Engineer: The target is an archaeal phospholipase/carboxylesterase/thioesterase domain-containing protein.

Target sequence: MLIWAHGLWGSPNGSKVTAIRESGIKVNSPDFNNMELDERVDILNELVSKEEVVLAGSSYGGLACALVAQQQPKQVKGMLLLAPALHLPEAPNNAPENLVAPKDLPITIIHSTTDEIVPISASQNYVDRSENKINLIEVEDSHVLENSIELIISETNKLLNR

Starting nanobody: QVQLVESGGGLVQPGGSLRLSCAASGFEFGYFEMNWYRQVPGQGLEWVTSIRGFNKTDYADSVKGRFTVSRDNPKSTVSLQMNSLKPEDTGVYYCMAQLLFNPEVTHWGQGTQVTVSS

A model of the two together, with the target as the first chain:
Amino acid sequence: MLIWAHGLWGSPNGSKVTAIRESGIKVNSPDFNNMELDERVDILNELVSKEEVVLAGSSYGGLACALVAQQQPKQVKGMLLLAPALHLPEAPNNAPENLVAPKDLPITIIHSTTDEIVPISASQNYVDRSENKINLIEVEDSHVLENSIELIISETNKLLNR
Amino acid sequence: QVQLVESGGGLVQPGGSLRLSCAASGFEFGYFEMNWYRQVPGQGLEWVTSIRGFNKTDYADSVKGRFTVSRDNPKSTVSLQMNSLKPEDTGVYYCMAQLLFNPEVTHWGQGTQVTVSS
């Protein structure tokens, strides 16, 4: 099962998650509107406790996914991060350098090198500090990755079919 | 082109009210924390209030209970309702935007004059 975590400006019915659903993928997409990071993480932790899942998240939602994967690594069988805000000081405990990937988790990150909202270094630094062979796919797009929809669907399917 | 344009300043008697507005363009407004600062005569630049996210507001002690900040993300505007105005509120009020995910990115307006005088 895929769980989708939308970003700060997103919704459970945004264009990326809609495209994933229209490709035939079943998606559980909680509504994080008006929620701070801790509330988003609490909801995701509850969802992953019920069964093993693939997590996918965009921007602030990507940060929430990365935290949940770190807290419950056995419940997450794959993770897709889209322009994830992994540099923010809220996590973990105001020390973002402690945010690392679980050792054996399959992880794909898609991030634009020209992203003006979340710098590409947020993903590059996460990759560099993690003992995980994260698949970082750098593209020429925008923060919302509007020209990368087919890549997002392809990488989602790869993670789901493991 | 990034722009922040303040409006709504003017002359008001003590105890009166004013509503300032700041219209934003040229950037992704929802990703920015919006701020009001003021330059009071004979003093430095003073932080007044901030609004970020989905209604997370904070106020300087000197304005709590009298000022209310709000934002309209679809219209890319932030507003400051100022009630019970005092002569010490006199100054130039600036709108400032700071990118939430990269705080070194800031944009400033040109300011609007507020004068509280008998």

All structures and binding outcomes here are predicted, not measured.

Predict the consequence of the binder changes Y31A and F54R for target engagement.

Analyst: Probably weaker engagement. These remove aromatic rings from CDR1 and CDR2. Neither version is placed reliably on the target, so contacts cannot explain the drop. The starting nanobody remains the working design.

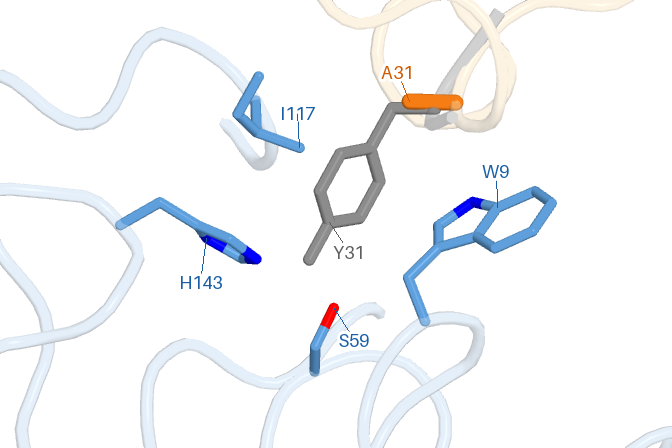
Y31A near target W9, I117 and H143, with the old side chain gray, the new one orange and target residues blue. These views use one predicted model apiece and draw its polar contacts as dashes; the text goes by what most predictions agree on, which may be fewer bonds.

Engineer: Does Y31W with L99R undermine the working design?

Analyst: Yes, it is predicted to. A larger ring in CDR1 and a positive charge in CDR3 leave the binding position unresolved, and both are dropped.

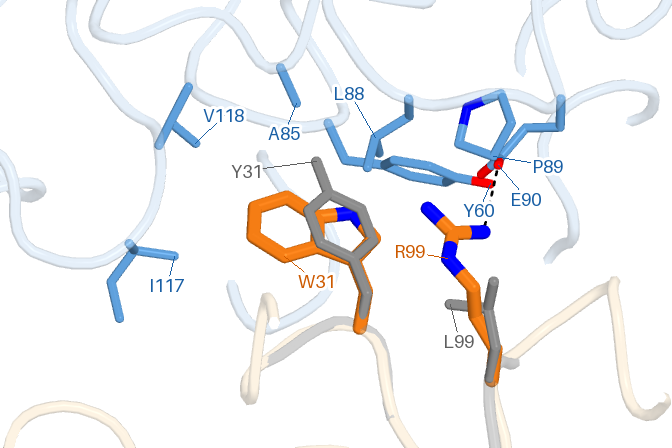
Y31W and L99R near target Y60, L88 and E90, with the old binder laid onto the new pose.

Engineer: What are E28M and Y31I likely to do to binding?

Analyst: Likely diminish it. CDR1 trades an acid and an aromatic ring for hydrophobic chains, with no trustworthy interface to show why that hurts.

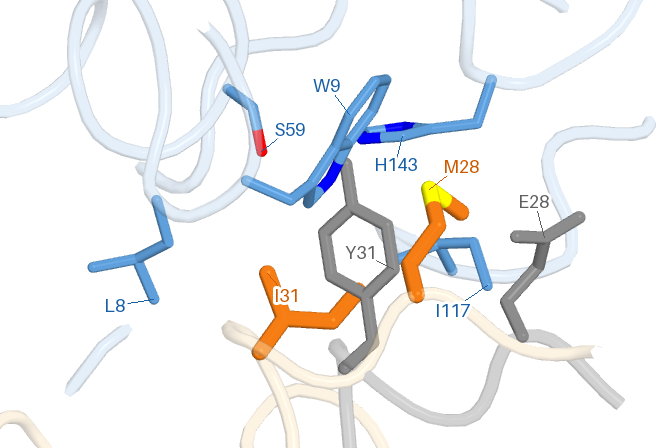
Y31I and E28M, with target L8, W9 and I117.

Engineer: Predict the consequence of E28N with Y31F.

Analyst: Probably weaker engagement. Binder position 31 keeps its ring and loses only the hydroxyl, while 28 loses its charge. Placement is still uncertain, and the starting sequence stays.

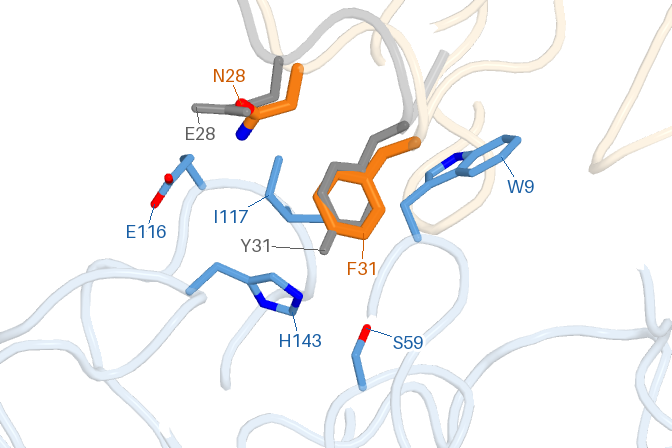
Y31F and E28N, with target W9, I117 and H143.

Engineer: Do L100V and N102R undermine the working design?

Analyst: No, they are predicted to improve it. A credible pose emerges, with CDR3's V100 against target W9 and R102 against target P119. Either the shorter valine or the longer arginine could help seat the loop. Both carry forward.

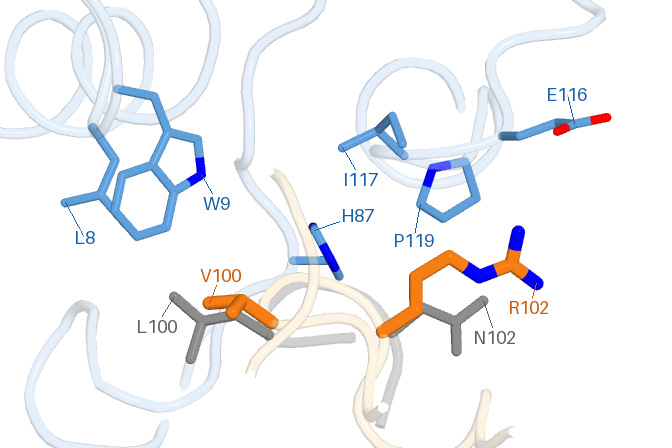
N102R and L100V near target W9, I117 and P119.

Engineer: What are Y31M and R102P likely to do to binding?

Analyst: Likely diminish it sharply. In the working design, binder Y31 rests against target W9, I117 and H143, and binder R102 against target P119. Replacing both leaves no dependable pose, perhaps through lost packing or proline's constraint on CDR3.

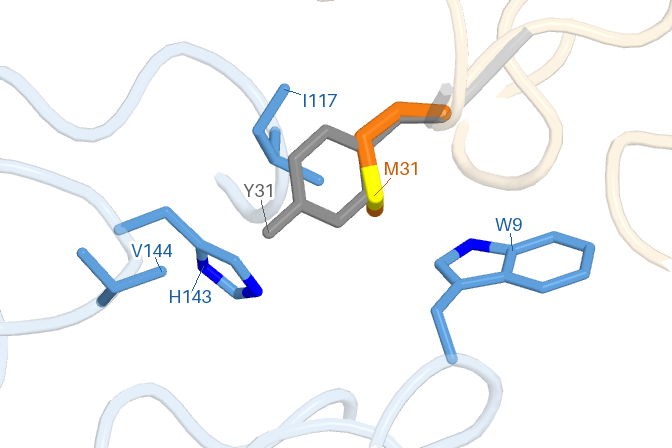
Y31M near target W9, I117 and H143, with the variant laid onto the earlier pose.

Engineer: Predict how G53V and R102N affect engagement.

Analyst: Probably weaker engagement. CDR2's G53, which only grazes target W9, gains bulk, and the arginine facing target P119 reverts to asparagine. The binder's placement becomes uncertain.

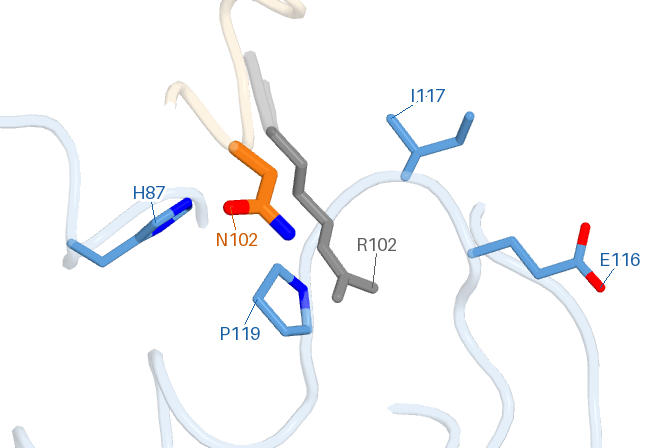
R102N near target E116, I117 and P119.

Engineer: Do G53F and R102S undermine what the working design does well?

Analyst: Yes, the prediction is worse, again without a clear pose. Serine may be too short to reach target P119, or the ring may crowd CDR2. Neither is kept.

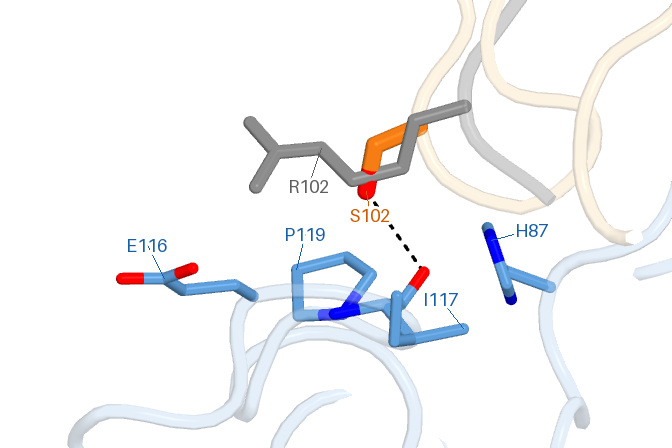
R102S near target H87, E116 and P119.

Engineer: What are G53P and K56R likely to do to binding?

Analyst: Likely enhance it, and both are kept. Binder K56 forms a salt bridge with target E36, whereas R56 lies against E36 and pairs with target D38 and E39. Arginine's broad charged group plausibly suits this acidic patch. Binder P53 only brushes the surface.

The pose also shifts. The binder gains hydrogen bonds from its G30 backbone to target W9 and from R52 to target Y60. Its Y31 leaves target I117 and H143 for L8, and its L99 also leaves I117.

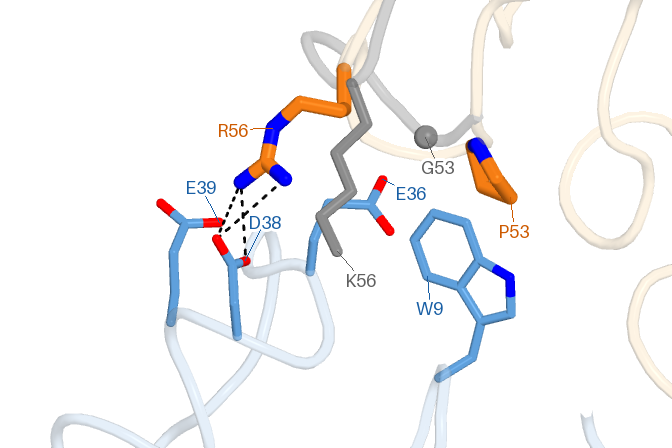
K56R and G53P near target E36, D38 and E39, with the old binder laid onto the new pose.

Engineer: Predict the consequence of E28D with F101L.

Analyst: Probably much stronger engagement, so both carry forward. Binder L101 keeps the backbone hydrogen bond to target H87 and packing on I117, but gives up the ring's contacts with target L8, Y60, A85 and L88. Nearby, binder V100 reaches target L8, and binder P103 reaches target L88 and P89, while some CDR1 and CDR2 contacts disappear. Binder position 28 has no lasting contact either way. The contacts do not readily explain so large a gain.

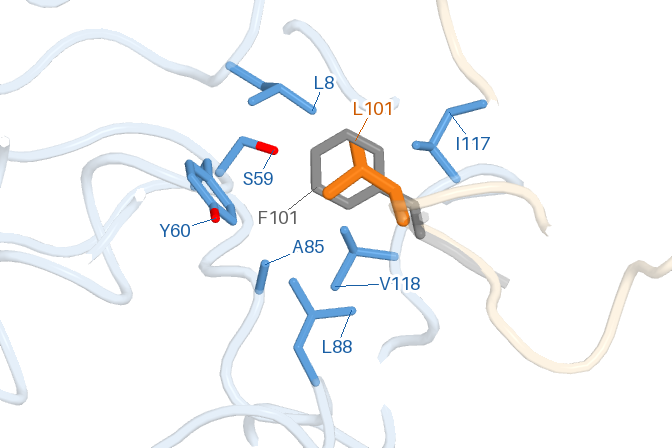
F101L among target L8, Y60, L88 and I117.

Engineer: Do Y31W and R52K undermine the working design?

Analyst: Yes, severely, by prediction. Binder K52 keeps the salt bridge to target E90 but loses arginine's bridge to E36 and hydrogen bond to Y60. Binder W31 adds packing on target L8, and other contacts appear, without rescuing the design. Lysine may be unable to span both acids, though the larger ring could also be responsible.

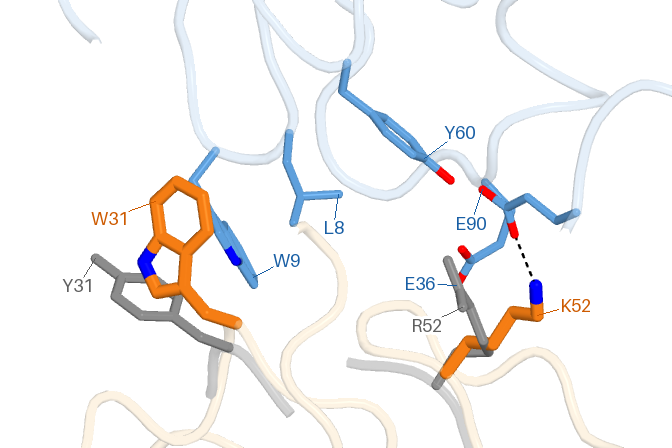
R52K and Y31W near target W9, E36, Y60 and E90.

Engineer: What are F54M, R102P and P103Y likely to do to binding?

Analyst: Likely diminish it greatly, with no reliable pose left. All three replace contacting binder residues: F54 sits against target L8, W9, N34 and M35, R102 hydrogen-bonds to the target E116 backbone, and P103 lies on target L88 and P89. Any of these could matter.

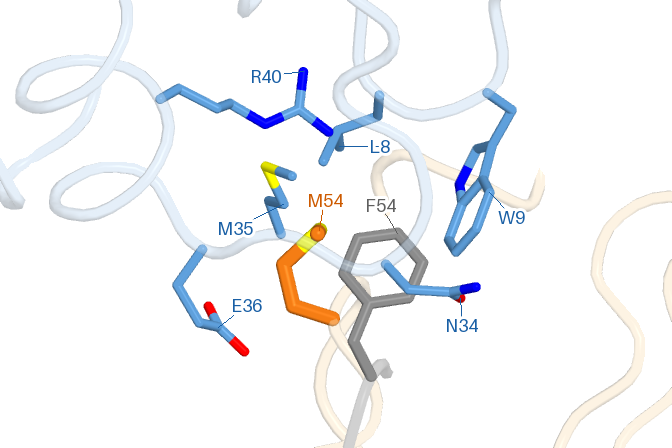
F54M near target L8, W9, N34 and M35.

Engineer: Predict the consequence of G30R, D58T and L101F.

Analyst: Probably stronger engagement, and all three join the working design. Binder R30 packs against target W9 and makes a backbone hydrogen bond to it, where glycine hardly touches. The restored F101 ring regains target L8, Y60, A85 and L88, while binder T58 makes no steady contact. Since phenylalanine returns in an improved design, leucine may not be the source of the earlier gain.

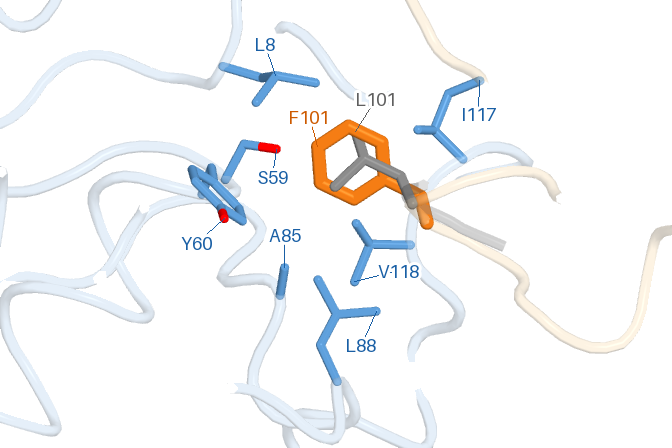
L101F among target Y60, A85, L88 and I117.

Engineer: Do E33V and N55G undermine what already works?

Analyst: No, they are expected to build on it, and both stay. Neither binder position holds a target contact before or after. Binder F101 gains target V118, while binder R52 loses its hydrogen bond to target Y60. The benefit may be indirect, through loop shape or one less negative charge facing an acidic site.

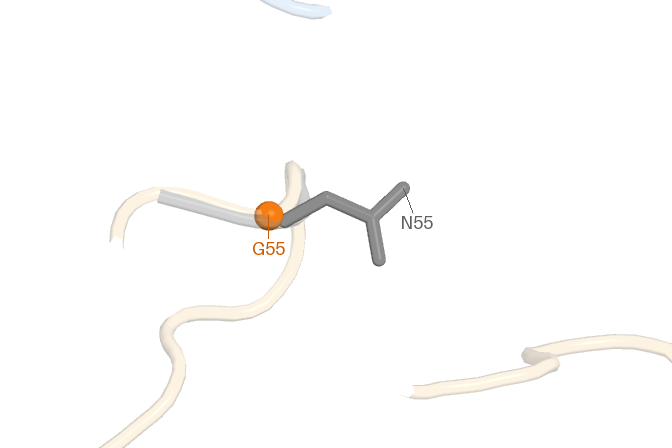
N55G, with no target residue close enough to draw.

Engineer: What are R52F, F54L and G55D likely to do to binding?

Analyst: Likely diminish it substantially, and the pose becomes uncertain. CDR2 loses the arginine pairing with target E36 and E90, loses the ring beside target W9, and gains an acid. Poorer charge matching is a plausible cause.

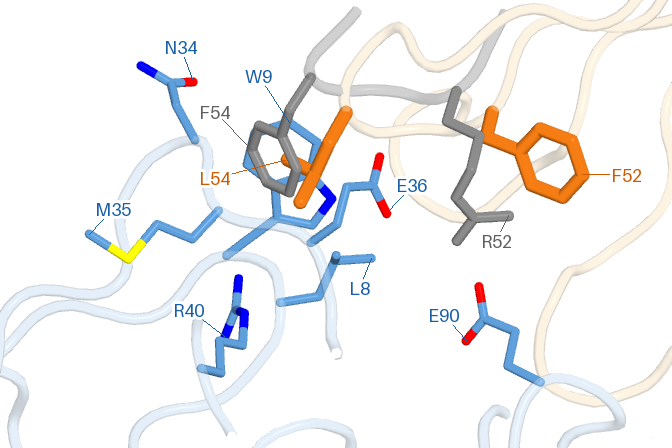
F54L and R52F near target W9, E36 and E90.

Engineer: Predict how V100L and R102G affect engagement.

Analyst: Probably much weaker engagement. Binder L100 packs against target L8, which valine only skims, but G102 gives up the hydrogen bond to the target E116 backbone and the contact with P119. That loss, or a floppier CDR3, may outweigh the added packing.

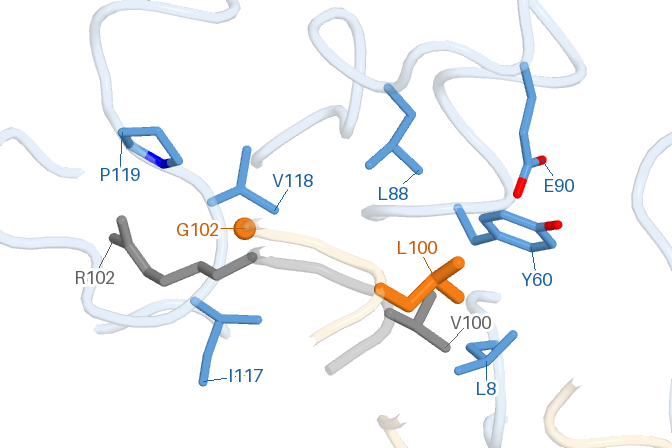
V100L and R102G near target L8, L88 and P119.

Engineer: Do R30Y and R52F undermine the working design?

Analyst: Yes, the predicted loss is large, with no settled pose. Aromatic rings replace one binder arginine lying on target W9 and another bridging target E36 and E90. Phenylalanine cannot form those salt bridges, which may explain part of the decline.

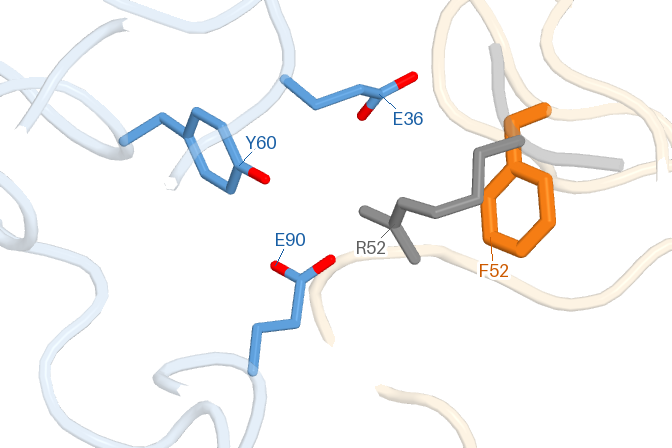
R52F near target E36, Y60 and E90.

Engineer: What are F54H and R56K likely to do to binding?

Analyst: Likely diminish it markedly. Binder H54 adds hydrogen bonds, including to target R40 and the backbones of L8 and N34, while binder K56 keeps the salt bridge to target D38 but loses E39. The new bonds may not repay the cost of burying a polar ring and losing a charge pair.

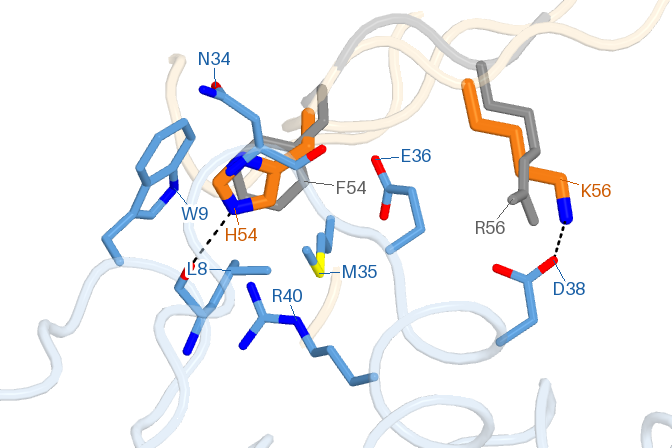
F54H and R56K near target N34, E36, D38 and R40.

Engineer: Which design comes out best, and what does this target want?

Analyst: The working design carrying E28D, G30R, E33V, G53P, N55G, K56R, D58T, L100V and N102R. It has a confidently modelled interface and is predicted to be far better than the start.

Final sequence: QVQLVESGGGLVQPGGSLRLSCAASGFDFRYFVMNWYRQVPGQGLEWVTSIRPFGRTTYADSVKGRFTVSRDNPKSTVSLQMNSLKPEDTGVYYCMAQLVFRPEVTHWGQGTQVTVSS

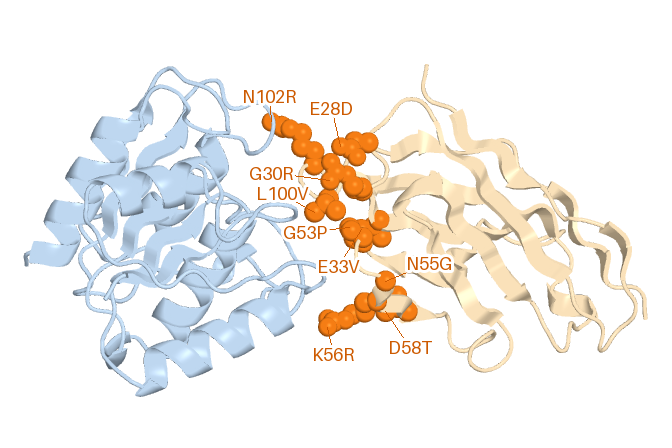
The final complex, with the target pale blue, the binder pale orange and side chains that differ from the start as orange spheres.

Analyst: The predictions favor arginines at binder positions 52 and 56, facing the target acids E36, D38, E39 and E90. They favor aromatic binder residues Y31 and F54 around target L8 and W9, with R30 alongside. In CDR3, they favor a hydrophobic residue at 101 against target I117, its backbone bonded to target H87. Flanking it are the binder's compact V100, its R102 reaching target E116 and P119, and its P103 on target L88.

They disfavor designs that replace binder Y31, F54 or R102, put phenylalanine at 52, or use even lysine at 52 or 56, and extra contacts alone do not ensure a better prediction. Every design combines changes, so each single-position preference remains an inference.